# Side-chain changes in a minibinder against LptE

The target is the LPS-assembly lipoprotein LptE from Legionellales.

Target sequence: MLTATLTLCNGCSLHLQQLDDFPSTLSTVYITQPSTYDHGLTQELSRFFRRMHVSIVKSSALSPITITPSSIHYTSESKALNSGSNAISTTYLLHATISVLDKQGHTILGPKSFSSSETLSQNSTIINTSARNTLMYSQLTRTIMPSITAWLTSDNSKNTLQIAIEHSHDH

Starting binder: SYKEEIRQAVKEKQKRVIAFAERKGISTKDFRMAFNLIFDAVEGGDYDMVEERMKTLEKLVASIQ

Backbone model:
């Protein structure tokens, strides 16, 4: 009885500390497939969750938590570096918005916006711009992930996820 | 292991592609980035992504010729 009293609303940090381990409180997650080509963003999210020992399921009904990439935009812009030069500078930008939903489909984290960018200077010897853009967009997708995972593993996010997981069990 | 076999095959292809680019006097930066993405897919066990990224690499290589 004293243990249950210690866990009520008085900020029992012992229970919060025991539940700070992300993998021990979440066993499954559903990741929605974005409607646009995502250059591996869902793969990177899946890789993150698998490293945290969280299984990826095929339906939101199988998980207390759904990760929703709701806006994904890849852009590039090229400029000549000097007049009369074959040297070009291309800036690649990824902008992505991520939301987390509970089992009822209510947003519990986000929407939160993230960006990554990279500028590449290159001679004009390689002319397959589509293949280069595909590689650069895949690289941006890889490099945006630390900011997304830092957000998902922040104290506020872990706290919110734990509450949502506990409420999914109360029904 | 299968992952180790794939890793070694990609590493051998990387050596050949980098040597080819150096022989042509072409920057190796795009090719090194392409191989880094392929290795990441190998380590993640996503072999469909390995195939996709290998196809993109082959398009880059073909554009030199």
């Amino acid at each position: 009885m004293l243990t249950a009293t210690l866990t009520l609303c008085n900020g029992c940090s012992l229970h919060l500390q025991q539940l700070d381990d992300f993998p021990s409180t979440l066993s499954t997650v559903y990741i929605t497939q974005p409607s646009t080509y995502d250059h591996g963003l869902t793969q990177e999210l899946s890789r993150f969750f698998r490293r945290m020992h969280v299984s990826i399921v095929k339906s939101s009904a199988l998980s207390p938590i759904t990760i929703t990439p709701s806006s994904i935009h890849y852009t590039s812009e090229s400029k000549a570096l000097n007049s009369g030069s074959n040297a070009i500078s291309t800036t690649y930008l990824l902008h992505a918005t991520i939301s987390v939903l509970d089992k009822q489909g209510h947003t519990i984290l986000g929407p939160k916006s993230f960006s990554s960018s990279e500028t590449l200077s290159q001679n004009s010897t390689i002319i397959n711009t589509s293949a280069r853009n595909t590689l650069m967009y895949s690289q941006l997708t890889r490099t945006i992930m630390p900011s997304i995972t830092a957000w998902l593993t922040s104290d506020n996010s872990k706290n919110t996820l734990q509450i949502a997981i506990e409420h999914s069990h109360d029904h | 292991s299968y992952k180790e076999e794939i890793r070694q095959a990609v590493k051998e292809k990387q050596k050949r592609v980098i040597a080819f680019a150096e022989r042509k006097g072409i920057s190796t930066k795009d090719f090194r980035m392409a191989f880094n993405l392929i290795f990441d897919a190998v380590e993640g066990g996503d072999y469909d992504m390995v195939e996709e990224r290998m196809k993109t690499l082959e398009k880059l290589v073909a554009s030199i010729q």

Every structure and binding effect described here is a computed prediction, and none has been measured.

## A41H/G44N

We begin with A41H/G44N, and the predicted effect is strongly negative. Both positions lie in the binder's second helix, where A41 has no steady contact with the target and G44 only grazes target R50. Histidine and asparagine add bulk where there was almost none, and the mutant has no reliable bound pose. Crowding is a possible cause, but the old contacts are too sparse to explain the loss. The starting binder remains our working design.

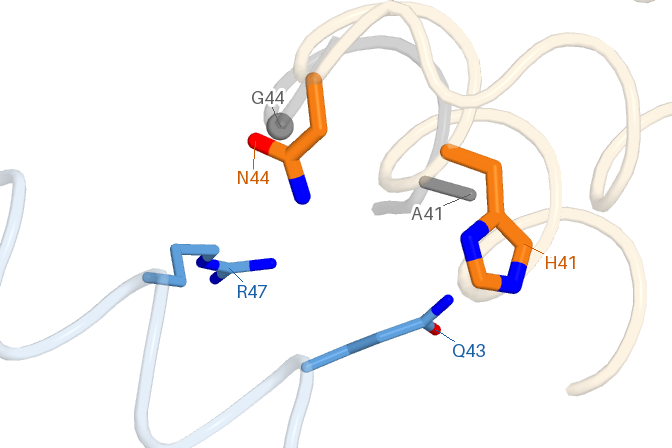
Binder changes G44N and A41H with target Q43 and R47; in the close-ups, old side chains are gray, new ones orange and target residues blue. Only one of the repeated predictions is pictured each time, with dashes for its possible hydrogen bonds; some don't hold up in repeat predictions, and the text doesn't count them.

## G44R/E52S

For G44R/E52S, the predicted effect is also strongly negative. Binder E52, in the third helix, makes a hydrogen bond to Y37 in a target loop, and serine may be too short to reach that partner. Arginine at 44 meanwhile brings a long, positive side chain to a spot near target R50. Either could hurt, and without a dependable pose we cannot tell them apart.

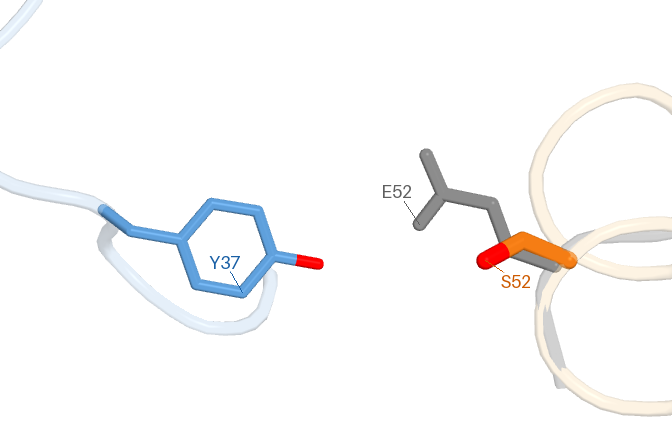
E52S laid onto the earlier design's pose, with target Y37.

## M33Y/A41E

M33Y/A41E has a large negative effect on predicted binding. Binder M33, in the second helix, rests against M136 and Q139 on a helical stretch of the target. Methionine is flexible and can mold itself to such a surface, whereas tyrosine has a broad, rigid ring. A poor fit there is plausible, though the new charge at 41 could matter just as much. No convincing complex emerges.

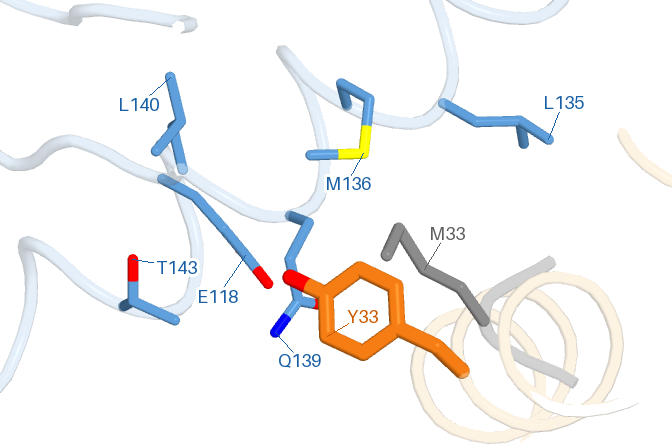
M33Y laid onto the earlier design's pose, with target E118, L135, M136, Q139, L140 and T143.

## L37I/L60V

With L37I/L60V, the predicted effect is sharply negative. Binder L37, in the second helix, lies against target L135, S138 and R142, while L60, in the third, meets target A131. Both replacements are still hydrophobic, but they branch closer to the backbone and suit a helix less well, and valine is shorter too. The mutant cannot be placed with confidence, which suggests that shape matters at one or both sites.

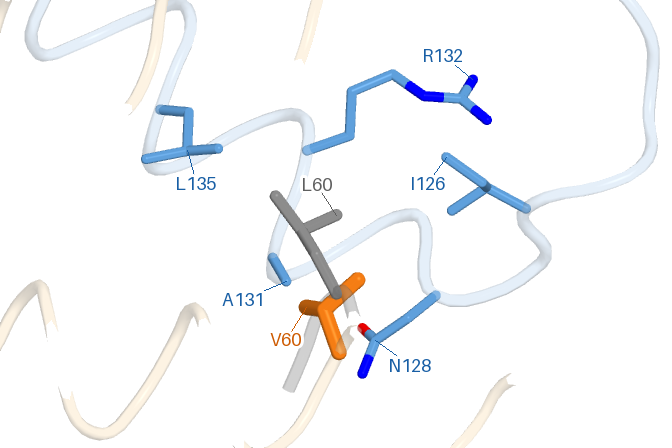
L60V laid onto the earlier design's pose, with target I126, N128, A131, R132 and L135.

## E52M/S63I

Next is E52M/S63I, whose predicted effect is strongly negative. Methionine gives up the carboxylate that binder E52 offers to target Y37. Near the end of the third helix, isoleucine replaces a small serine that sits against target loop residues I127 and N128. The bound pose is again uncertain. Both mutants that remove E52 fare badly, so its hydrogen bond may be important, although each carries a second change.

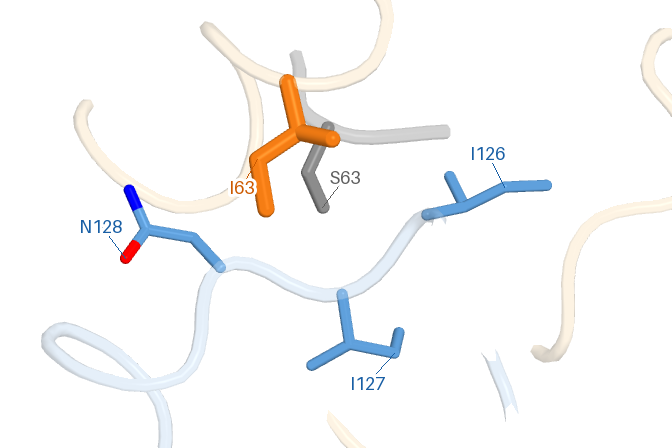
S63I with target I126, I127 and N128.

## D30E/N36D

The predicted effect of D30E/N36D is strongly positive. Binder D30, in the second helix, forms a salt bridge with target R132. Glutamate keeps that bridge and, being one methylene longer, also lies against target L120, I126 and L135. It seems well suited to a patch that combines a positive charge with hydrophobic side chains.

Farther along the same helix, N36 has no steady contact, while D36 brushes target R142, whose charge it complements. The contacts make E30 the likelier contributor, but neither change is tested alone. Both go into the working design.

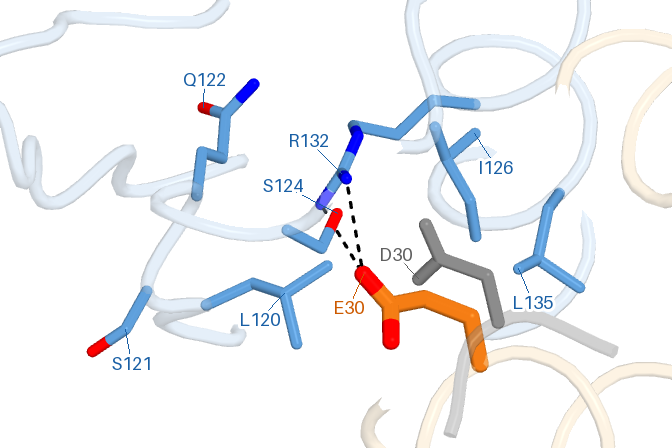
D30E with target L120, S121, Q122, S124, I126, R132 and L135.

## M33N/R53M

M33N/R53M gives a large negative predicted effect. In the updated working design, binder M33 covers target L135, M136 and Q139. Asparagine is shorter and polar, probably a poor partner for this largely hydrophobic patch. Binder R53, in the third helix, only skims target E44 and S138, but methionine removes a charge that may complement E44. There is no trustworthy pose to separate these explanations.

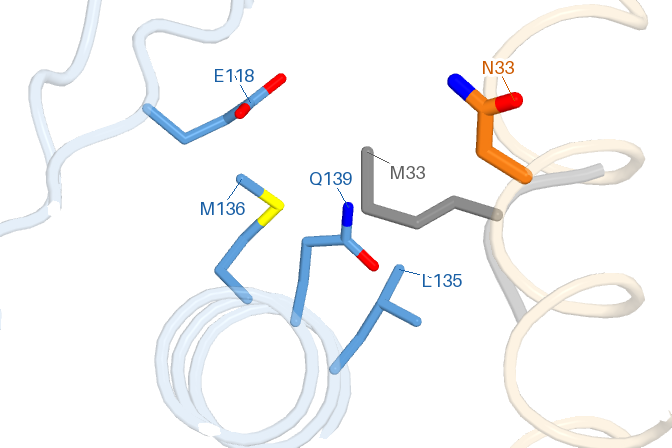
M33N laid onto the earlier design's pose, with target E118, L135, M136 and Q139.

## R23K/T56V

For R23K/T56V, the predicted effect is essentially neutral. Position 23, in the binder's first helix, has no steady target contact as either residue. Binder T56, in the third helix, nestles against target A131, T134 and L135, and valine keeps the same neighbors. Valine has nearly the shape of threonine with a methyl in place of the hydroxyl, so that hydroxyl appears dispensable. We leave the working design as it is.

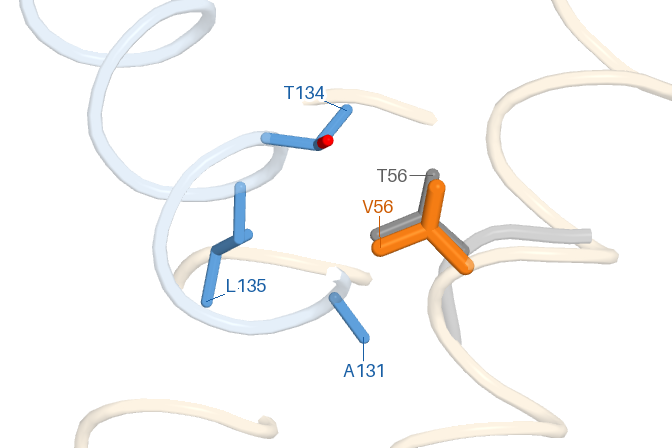
T56V with target A131, T134 and L135.

## D36W/D40E

The predicted effect turns strongly negative with D36W/D40E. Tryptophan at binder position 36 lies against target R142, where aspartate made only a light touch, but it gives up the negative charge. Binder D40, also in the second helix, just reaches target R47 and R142 in the working design. The longer glutamate forms a salt bridge with R47, yet also comes close to the like charge of target E44.

Elsewhere, binder K59 gains contact with target A131, and binder L60 loses target L135. Repulsion and the lost charge may outweigh the new contacts. A new salt bridge has to be judged together with its surroundings.

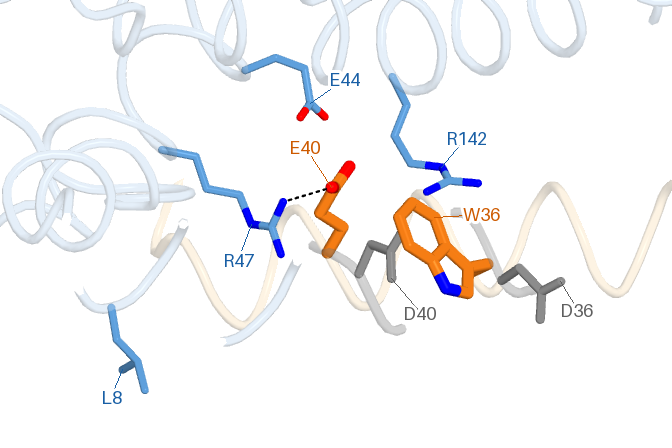
D40E and D36W with target L8, E44, R47 and R142.

## M33G/D40E

M33G/D40E is strongly negative in its predicted effect. Glycine removes the binder side chain that covers target L135, M136 and Q139, and it tends to destabilize helices. Glutamate at 40 might again approach target E44, but this mutant has no settled pose in which to check. Tyrosine, asparagine and glycine at 33 all appear in much poorer designs, consistent with a preference for methionine, though none is tested alone.

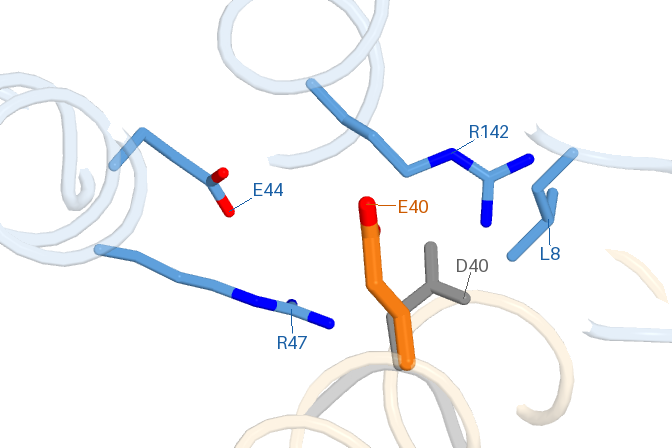
D40E laid onto the earlier design's pose, with target L8, E44, R47 and R142.

## L37T/G44K

With L37T/G44K we see another large negative predicted effect. Binder L37 now rests on target S138, Q139 and R142, and the shorter threonine keeps S138 and Q139 but loses R142. Binder G44 only grazes target R47. Lysine there makes a salt bridge with target E44, but also presses against R47, which shares its charge.

The rest of the interface shifts. Binder K29 gains a salt bridge with target E118, and binder E30 gains packing against target R132 and M136. However, E30 and M33 both lose target L135, and binder F31 loses target I126. Poorer hydrophobic coverage and charge repulsion are both plausible costs.

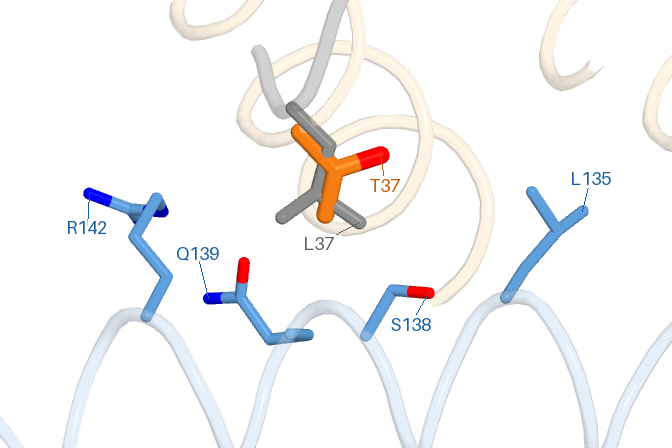
L37T with target L135, S138, Q139 and R142.

## F20L/E22K

F20L/E22K has a positive predicted effect. Both positions are in the binder's first helix, and neither has steady target contact before or after. One change trades an aromatic ring for a smaller hydrophobic side chain, and the other reverses a charge. The only contact gained is elsewhere, between binder K59 and target A131. The binder's own packing or charge balance may be involved, but the contacts do not really explain the gain. We carry both changes forward.

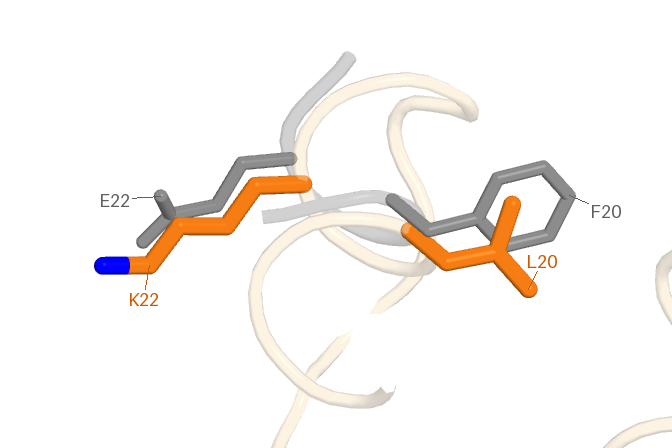
F20L and E22K, with no target residue close enough to draw.

## R16K/K55E

The predicted effect of R16K/K55E is negligible. Binder position 16, in the first helix, keeps its positive charge, while position 55, in the third, switches to negative. Neither engages the target steadily in either form, which may be why even a charge reversal passes unnoticed. The working design stays the same.

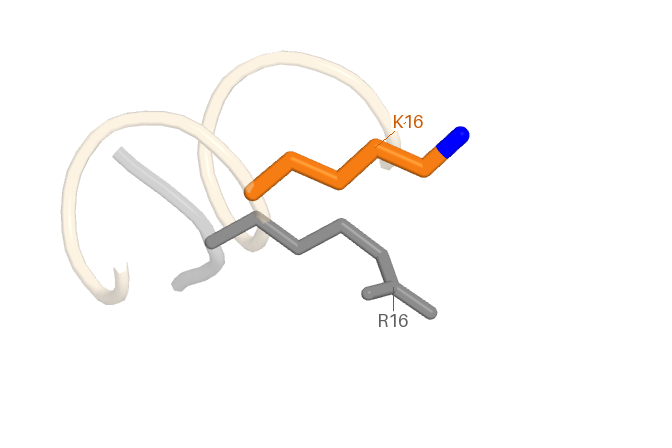
R16K, with no target residue close enough to draw.

## A21V/K22E

A21V/K22E also comes out neutral in the predictions. These first-helix positions make no steady target contact, although the hydrogen bond from binder D40 to the target's R47, which involves backbone, disappears. Restoring glutamate at 22 without an evident cost hints that F20L mattered more in the earlier gain, but A21V clouds that comparison. Neither change is adopted.

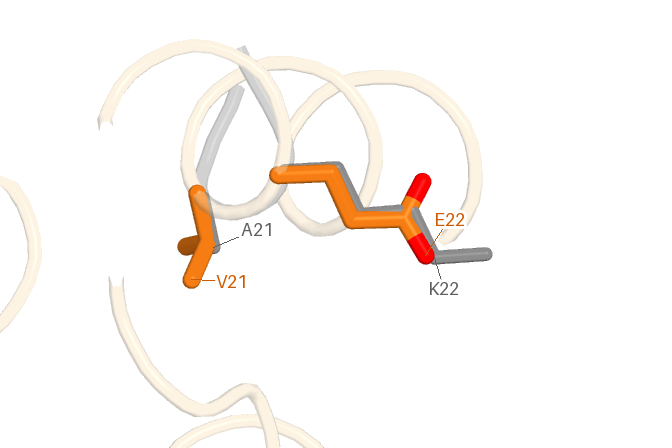
A21V and K22E, with no target residue close enough to draw.

## M54I/T56V

With M54I/T56V, predicted binding hardly moves. Binder position 54, in the third helix, has no steady target contact as methionine or isoleucine. Valine at 56 once more keeps threonine's contacts with target A131, T134 and L135. Seeing this alongside two different changes strengthens the inference that either small, branched residue will do. The working design keeps M54 and T56.

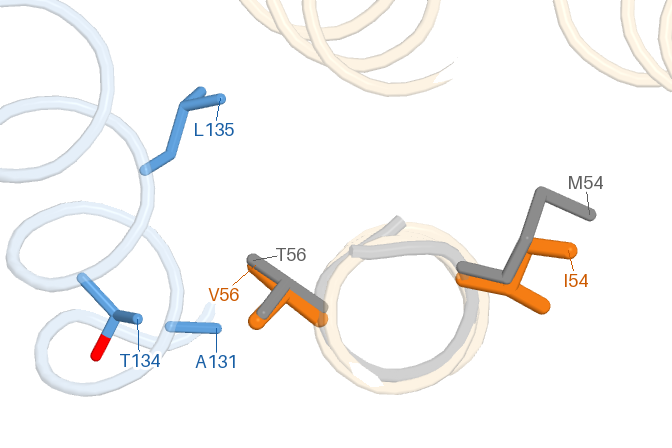
T56V and M54I with target A131, T134 and L135.

## L60Q/S63V

For L60Q/S63V, the predicted effect is negative. Glutamine trades binder L60's hydrophobic contact with target A131 for hydrogen bonding to the target backbone at I126 and N128. Valine at 63 sits more firmly against target I126, I127 and N128 than serine does.

Binder K29 also gains a salt bridge with target E118 and a hydrogen bond to the backbone of target T119, and binder M33 gains contact with E118. But E30 and M33 lose target L135, and D40 loses its hydrogen bond with target R47. As with L37T/G44K, a shift toward E118 and away from L135 accompanies a poorer prediction, suggesting that the new polar contacts do not repay the lost packing. We keep L60 and S63.

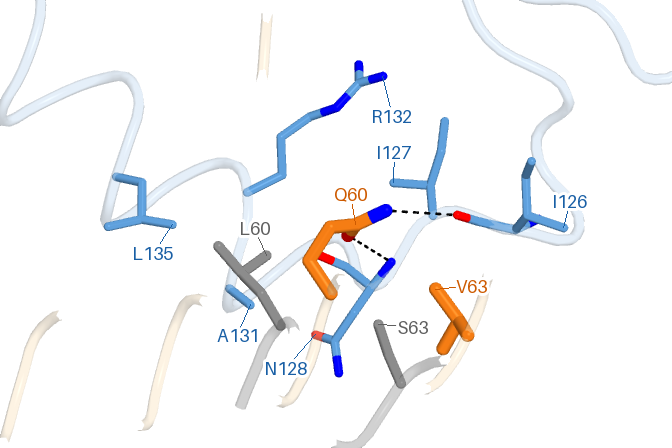
L60Q and S63V with target I126, I127, N128, A131, R132 and L135.

## What LptE wants from a binder

The best design overall carries F20L/E22K/D30E/N36D. Its modelled interface is confident, and its predicted binding is far better than that of the starting binder.

Final binder: SYKEEIRQAVKEKQKRVIALAKRKGISTKEFRMAFDLIFDAVEGGDYDMVEERMKTLEKLVASIQ

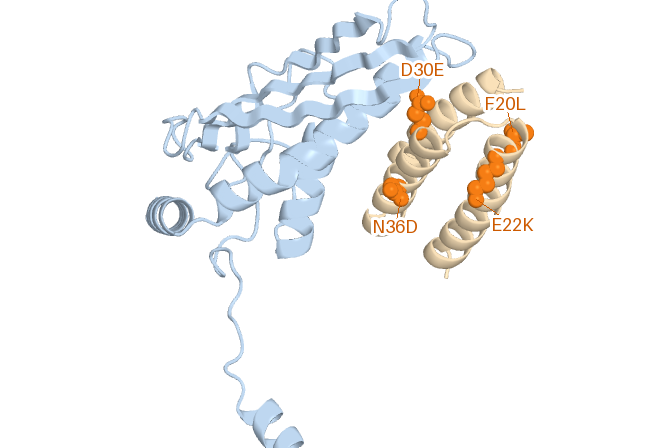
The whole final complex, with the target pale blue, the binder pale orange and side chains that differ from the start shown as orange spheres.

The predictions favor a binder whose second and third helices cover the target's helical stretch from A131 to R142, especially around L135. On the binder, that means flexible methionine at 33, leucine at 37 and 60, and threonine or valine at 56. Glutamate at 30 rests on target L120 and L135 in the final model, although its earlier salt bridge with R132 is no longer evident. Binder K29, M49 and K59 add packing against target L120, Q43 and A131, respectively.

Around that patch, the predictions favor acidic binder residues of suitable length: E52 for target Y37, D40 for target R47 and R142, and D36 near R142. They also favor keeping binder positions 41 and 44 small. Away from the interface, L20 and K22 help as a pair for reasons that remain unclear.

Since the changes come in pairs, these preferences are inferences. The predictions argue against reshaping or shortening the hydrophobic side chains at 33, 37 and 60, against longer charged residues that meet a like charge at target E44 or R47, and against gaining polar contacts at the price of uncovering target L135.